# Mutating a minibinder against a four helix bundle protein

The target is a four helix bundle protein.

Target sequence: MGSRRNYQRSQPKGESPLHILPVADKMIGFTLSTTDNPKRFPKKIRFSVTNKIQGHALAIYDYLVEANEIFPIMDDQDKADRLKLQRAALTECKKLLHMIQLSKDRGYIDSGTFDYWTKLTVDVKCMTARWYDAERKTGIPVEPAGPIPEG

Starting binder: QLTEDEELRAAVLIQNIIGYLKKQGFLKTGKSAAEKFVELLKKYQSKEIIEIVKKVTFEQFKEAVEWGKGNFSEEFIKELYETTKELLK

Modelled complex:
């Protein structure tokens, strides 16, 4: 917290002003490389810990991609669906953070790995929360099913 | 100057309206798209977000429009931006 962020500049111009997906990709890459290391995450914990951690990281990305694919927003239901997916991504971020803490507590990772992995995950969580808040505060371009505006 | 949160709110808004206008076939020229964009702003958006849109730079606007998943020329985006800013004065 407090360090400058360049996340909005890690994508080629013209793809996404939100820049959440490249940040999520960085978090997933670190999650996979860290948890695929058998010296840190031995095979005996693969089905109880390692697969679960990787599942949370990938679910964050999947929910964010799904939220992004609800485009354009044509009505209240589309907006509600996007917001629900963003909230699901936030929940998965919280679950991953708990598993990162568990990994530290069990000695699977050192303090440096804990700090960096937490930072990557918090970055995704914070950007997702800001997208959720911005979306919630933005009106729908389509008129509701009430009276039709006269042009 | 926009805060980071205001910039994101503007980007989300611009993306959503541009996506809607593209789907509805209103993105023929930058001028006509701007007229529709401003119409939707005034009908459906709060005064707060409209004031935020007034402060958006061309670069911020361009990034948001390009997120709308269209192949828009820079000339189209510039006309859209400049006409929008003029209509909002």
């Amino acid at each position: 917290m407090g360090s400058r962020r360049n996340y909005q500049r890690s994508q080629p111009k013209g793809e996404s002003p939100l820049h959440i997906l490249p940040v999520a990709d960085k978090m997933i890459g670190f999650t996979l490389s860290t948890t695929d290391n058998p010296k840190r995450f031995p095979k005996k914990i693969r089905f109880s810990v390692t697969n679960k951690i990787q599942g949370h990281a990938l679910a964050i990305y999947d929910y964010l991609v799904e939220a992004n694919e609800i485009f354009p927003i044509m009505d209240d239901q589309d907006k509600a669906d996007r917001l629900k997916l963003q909230r699901a991504a936030l929940t998965e971020c919280k679950k991953l953070l708990h598993m990162i803490q568990l990994s530290k507590d069990r000695g699977y990772i050192d303090s440096g790995t804990f700090d960096y992995w937490t930072k990557l995950t918090v970055d995704v969580k914070c950007m997702t929360a800001r997208w959720y808040d911005a979306e919630r505060k933005t009106g729908i371009p389509v008129e509701p099913a009430g009276p039709i505006p006269e042009g | 100057q926009l805060t980071e949160d205001e910039e994101l709110r503007a980007a989300v808004l611009i993306q959503n309206i541009i996506g809607y206008l593209k789907k509805q076939g209103f993105l023929k020229t930058g001028k006509s798209a701007a007229e529709k964009f401003v119409e939707l702003l005034k009908k459906y958006q709060s005064k707060e977000i409209i004031e935020i849109v007034k402060k958006v730079t061309f670069e911020q606007f361009k990034e948001a429009v390009e997120w709308g998943k269209g192949n828009f020329s820079e000339e189209f985006i510039k006309e859209l931006y400049e006409t929008t800013k003029e209509l909002l004065k």

All structures and binding effects here are model predictions, not experimental findings.

## L to I at position 8, K to M at position 23

Would this variant outcompete the starting binder for the target?

Result: Plausibly not; the predictions look evenly matched. In binder helix 1, L8 rests against target L18, R130 and A134, while I8 keeps only R130. Binder M23 retains target P72 but loses M74. Gains elsewhere, including a salt bridge from binder K43 to target E143, may compensate. The starting binder remains the current lead.

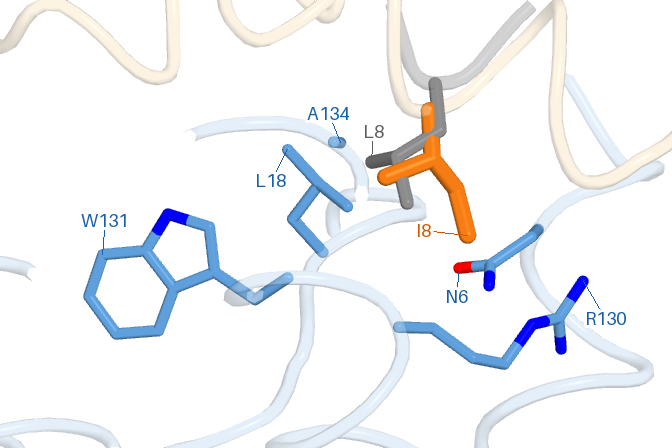
L to I at position 8, with the old side chain gray, the new one orange, and target residues including L18, R130 and A134 blue. In every panel, a dashed line is a polar contact in that particular model; a bond that most other predictions lack is treated as absent in the text.

## Y to D at position 44

Would this variant bind more weakly than the current lead, or more strongly?

Result: Probably neither; predicted binding is roughly equal. In binder helix 2, Y44 lies against target P141 and E143, whereas D44 only grazes I140 and V142. The aromatic ring appears dispensable, but the lead is unchanged.

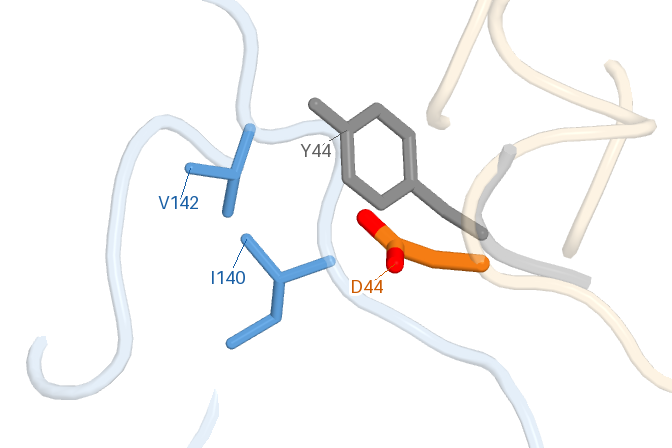
Y to D at position 44 near target I140 and V142, with the old binder overlaid on the new pose.

## E to L at position 59, E to Q at position 63

In what direction, if any, would these mutations move binding?

Result: Predicted binding stays put, as does the lead. Both remove negative charge from binder helix 4. Before and after, position 59 has no stable target contact and position 63 merely brushes target P17, which may explain the indifference.

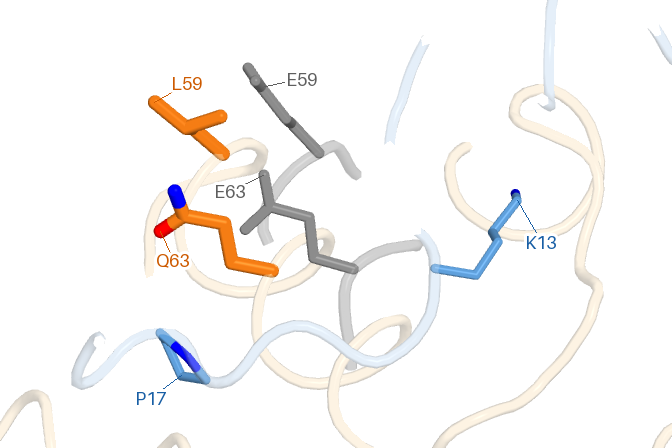
E to Q at position 63 and E to L at position 59, with target K13 and P17.

## D to K at position 5, A to Y at position 11, E to S at position 59, E to D at position 63

Is this variant better, worse or the same as the current lead for binding?

Result: Worse, by prediction, so it is dropped. In helix 1, binder D5 forms a salt bridge with target R130; K5 instead puts positive charge near target K137. Binder position 11, now bulky, trades target P17 for L18, while binder S59 and D63 make no lasting contact. The charge reversal is a plausible cause, though it is not tested alone.

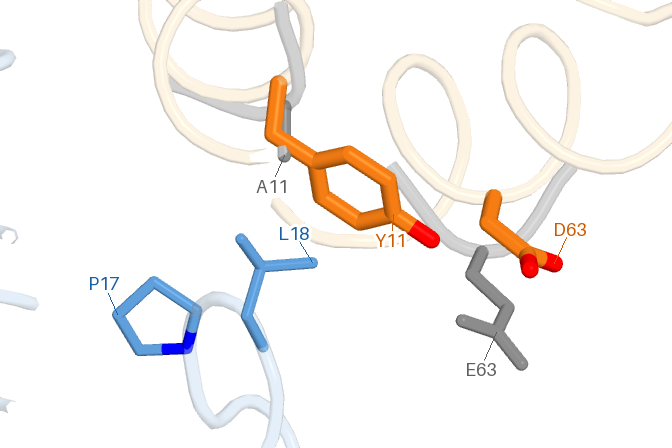
A to Y at position 11 and E to D at position 63, with target P17 and L18.

## L to I at position 8

Is binding preserved, improved or reduced following this mutation alone?

Result: Preserved, in the model. The binder's isoleucine, branched closer to the backbone, keeps target R130 and exchanges L18 and A134 for P17. Binder V12 picks up target A134, so the packing seems merely redistributed. The lead keeps L8.

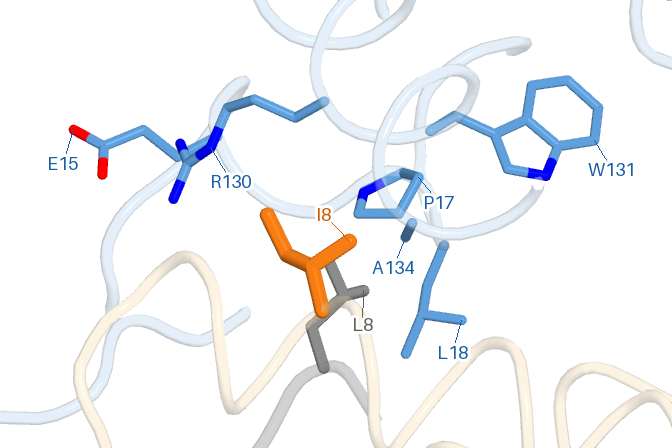
L to I at position 8, with target P17, L18, R130 and A134.

## R to V at position 9, L to I at position 40

Are these mutations likely to harm binding?

Result: No, they are predicted to help. In binder helix 1, V9 keeps the contact R9 has with target A134 but leaves K137, perhaps easing repulsion between positive charges. In helix 2, binder I40 settles against target P141, which L40 hardly reaches. Either could be responsible, and both enter the new lead.

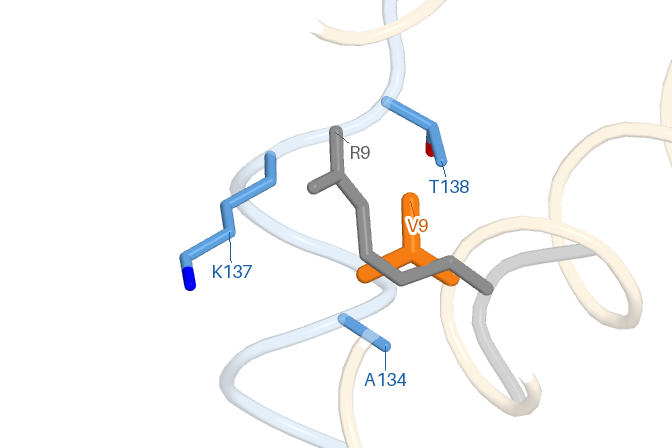
R to V at position 9, with target A134, K137 and T138.

## E to D at position 4, I to E at position 17

Would this variant outcompete the current lead?

Result: Plausibly not; they are computed to be about level, and the lead stands. In helix 1, the shorter binder D4 replaces a salt bridge to target R130 with a backbone hydrogen bond. Binder I17 only skims target P141, so E17 probably sacrifices little by losing touch.

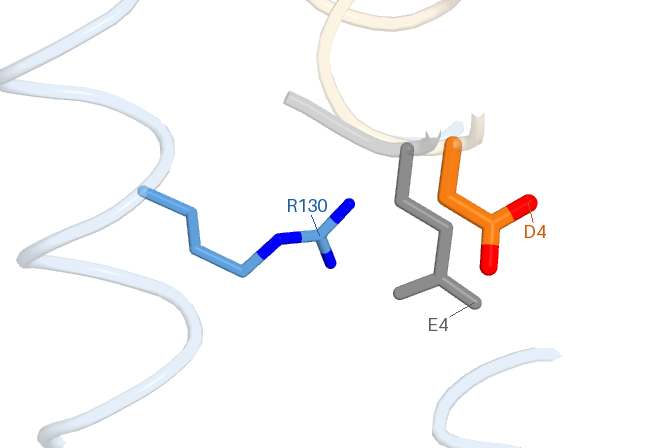
E to D at position 4, with target R130.

## Q to I at position 15, Y to Q at position 20

Would this variant bind more weakly or more strongly than the current lead?

Result: Probably neither; the predictions are similar, and neither mutation is kept. In helix 1, binder position 15 touches target F71 either way. Binder Q20 retains target M74 and P141, swaps V142 for P72, and hydrogen-bonds to the I73 backbone. Losses may offset this, including binder N16's hydrogen bonds to target R82 and E135.

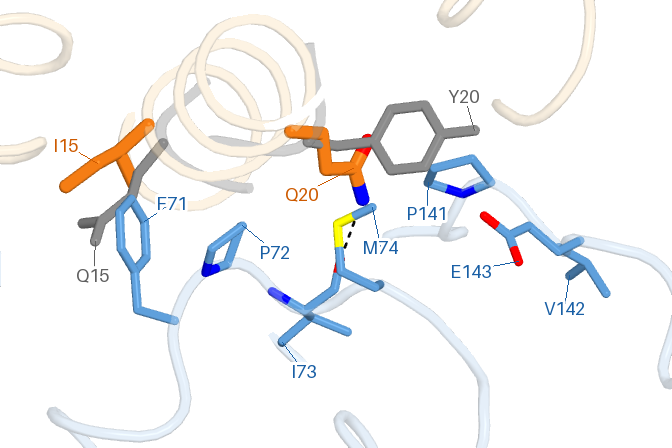
Y to Q at position 20 and Q to I at position 15, with target F71, I73, M74 and P141.

## V to A at position 9, F to L at position 26

Which way, if any, would these mutations move binding?

Result: Neither way, according to the model. Binder A9 reaches target A134 just as V9 does, suggesting that a small side chain suffices. Binder loop position 26 has no persistent contact with either residue in place. The lead keeps V9 and F26.

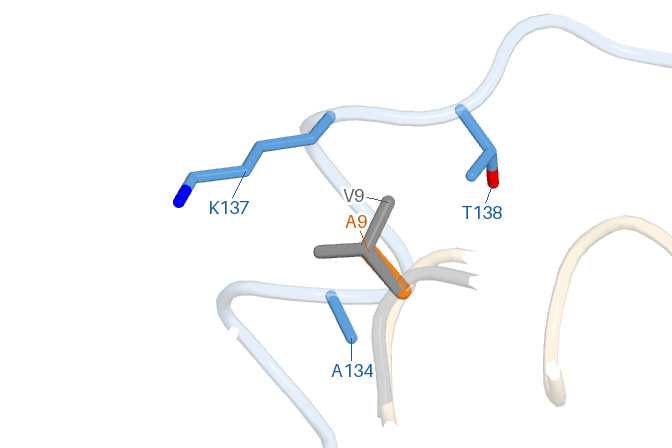
V to A at position 9, with target A134, K137 and T138.

## L to M at position 8

Is this variant a better binder than the current lead, a worse one, or the same?

Result: Better, by prediction. Binder L8 touches target L18, R130 and A134. M8 gives up L18, keeps the others, and adds target E15, S16, P17 and W131. Methionine's long, flexible, unbranched chain probably fits this surface better than leucine or isoleucine. As the only mutation it earns the credit, and it joins the lead.

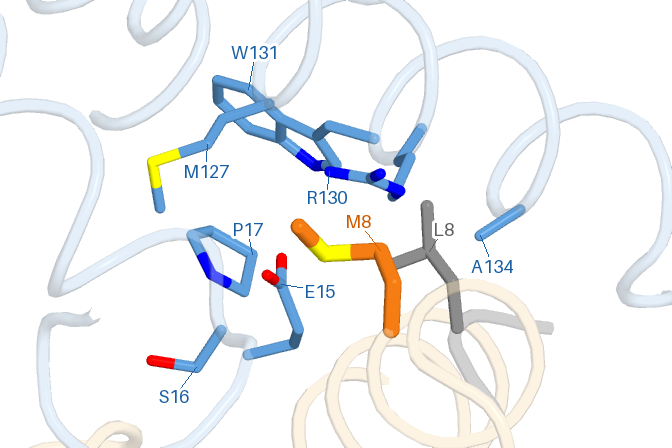
L to M at position 8, with target E15, S16, P17, R130, W131 and A134.

## E to R at position 7, Q to R at position 15, I to L at position 40, Y to D at position 44

Is binding preserved, improved or reduced following these mutations?

Result: Improved, in the model, and all four are carried forward. In helix 1, binder position 7 moves from target E15 to P17, possibly relieving repulsion between acids. Binder Q15 touches target P17, whereas R15 lies against F71 and hydrogen-bonds to the side chain and backbone of N68, despite the target's positive R82 nearby.

In helix 2, binder position 40 shifts from target P141 and E143 to P144. Binder D44 replaces ring packing against target P141 and V142 with a hydrogen bond to the V142 backbone. That mutation is neutral alone in the starting binder, and none of the four can be credited individually.

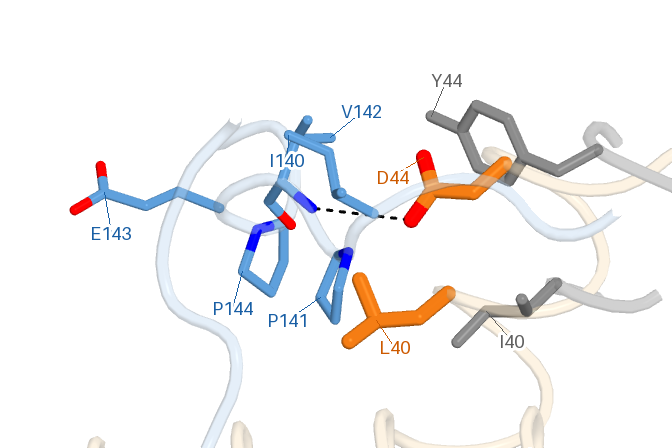
Y to D at position 44 and I to L at position 40, with target I140 through P144.

## R to I at position 15, K to L at position 23, L to A at position 40, Q to M at position 45

Are these mutations likely to harm binding?

Result: Yes, the predicted harm is large, and the lead stands. Binder I15 keeps target F71 but loses the hydrogen bonds to N68. Binder A40 loses target P144, and loop residue M45 touches target T138 instead of bonding to the G139 backbone. Binder L23 retains target P72 and M74. The whole binder shifts, plausibly because several anchors vanish together.

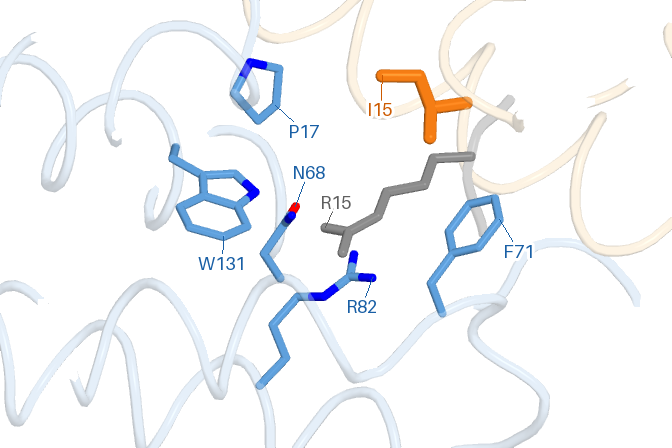
R to I at position 15, with target P17, N68, F71 and R82.

## L to T at position 13, E to T at position 39

Would this variant outcompete the current lead?

Result: Plausibly not; the model has them evenly matched, so the lead is retained. In helix 1, the smaller binder T13 nearly loses leucine's contact with target T138, but binder V12 gains one, perhaps compensating. In helix 2, binder position 39 gives up only a glancing contact with target A145.

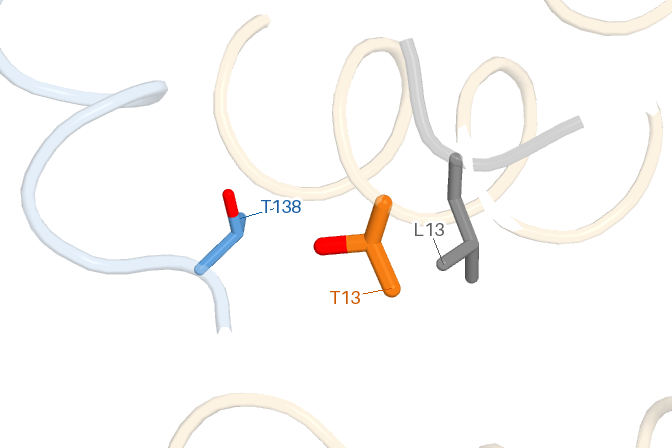
L to T at position 13, with target T138.

## K to G at position 43, E to D at position 59

Would this variant bind more weakly than the current lead, or more strongly?

Result: Probably neither; expected binding is about equal. Binder K43, in helix 2, hydrogen-bonds to the target E143 backbone, and G43 loses this at little apparent cost. Binder position 59 again has no stable contact. Neither mutation is adopted.

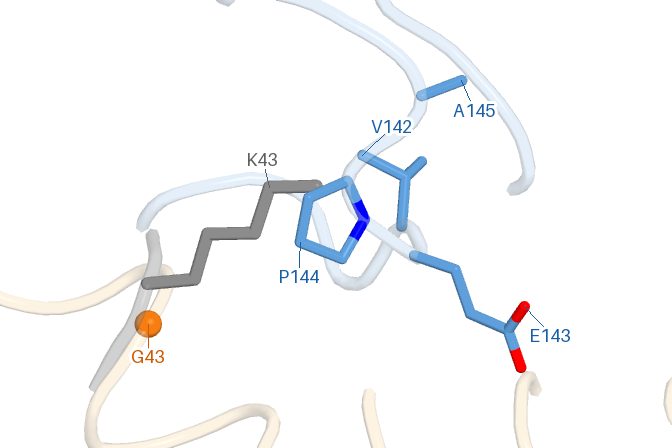
K to G at position 43, with target V142 through A145.

## M to E at position 8, V to I at position 12, D to Y at position 44, E to K at position 63

In what direction, if any, would these mutations move binding?

Result: Sharply downward, by prediction, so the variant is discarded. Binder E8 hydrogen-bonds to target H19 but loses P17 and L18, and puts charge against W131 and A134. Binder K63 loses glutamate's hydrogen bond to target S16 and its contact with L18. Binder I12 adds target W131, while Y44 trades its hydrogen bond for packing against target V142 and E143. The pose shifts. Burying a charge at position 8 is a likely cost, though the effects cannot be separated.

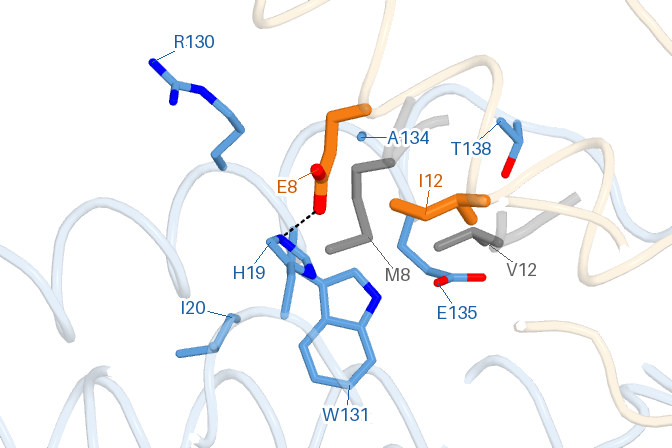
M to E at position 8 and V to I at position 12, with target H19, R130, W131, A134 and E135.

## Y to L at position 20, G to W at position 68

Is this variant better, worse or the same as the current lead for binding?

Result: Far worse, in the model, and it is not kept. Binder L20 touches target M74 and P141 as Y20 does. In helix 4, binder W68 presses against target F71, which G68 scarcely meets. These contacts do not explain the drop. Tryptophan may crowd binder R15, which also uses F71 and loses its bond to the target N68 backbone, but neither mutation is isolated.

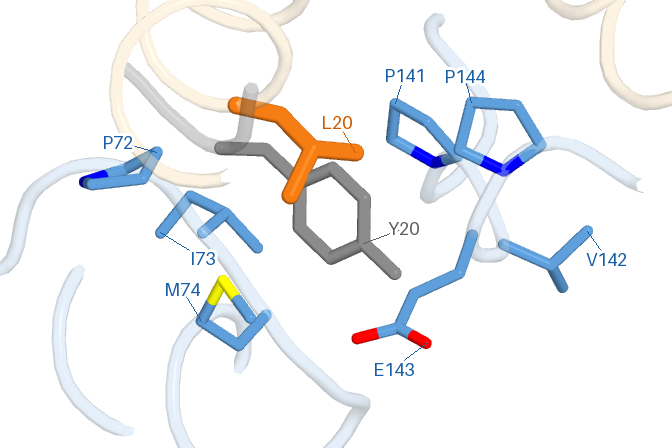
Y to L at position 20, with target P72, M74, P141 and V142.

## The final design

The best design is the lead formed by the mutations at positions 7, 15, 40 and 44, and it is predicted to bind far better than the start. It carries E to R at position 7, L to M at position 8, R to V at position 9, Q to R at position 15 and Y to D at position 44. Position 40 is back to leucine.

Final sequence: QLTEDERMVAAVLIRNIIGYLKKQGFLKTGKSAAEKFVELLKKDQSKEIIEIVKKVTFEQFKEAVEWGKGNFSEEFIKELYETTKELLK

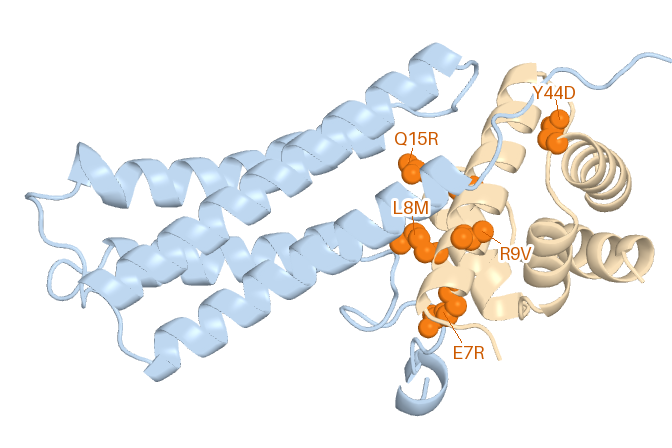
The final complex, with the target pale blue, the binder pale orange, and side chains that differ from the start as orange spheres.

## What this target wants from a binder

The predictions favor an interface carried by binder helix 1. The clearest preference is flexible, nonpolar methionine at position 8, against target P17, L18, R130, W131 and A134. Grouped mutations suggest a small nonpolar residue at position 9 and a long hydrogen-bond donor at position 15, reaching target N68.

The favored design also pairs binder D5 with target R130, binder N16 with target R82 and E135, and binder Y20 with target M74 and P141. Binder L40 supplies nonpolar bulk against target P144, while polar D44, Q45 and E63 on the binder hydrogen-bond to target loops. Binder positions 13, 17, 39, 43 and 59 tolerate the mutations tried.

The predictions disfavor variants that reverse the charge at binder position 5 or 63, put an acid at 8, strip hydrogen bonds from 15 and 45 while shrinking 40, or combine leucine at 20 with tryptophan at 68. Each warning comes from mutations made together, so individual blame remains an inference.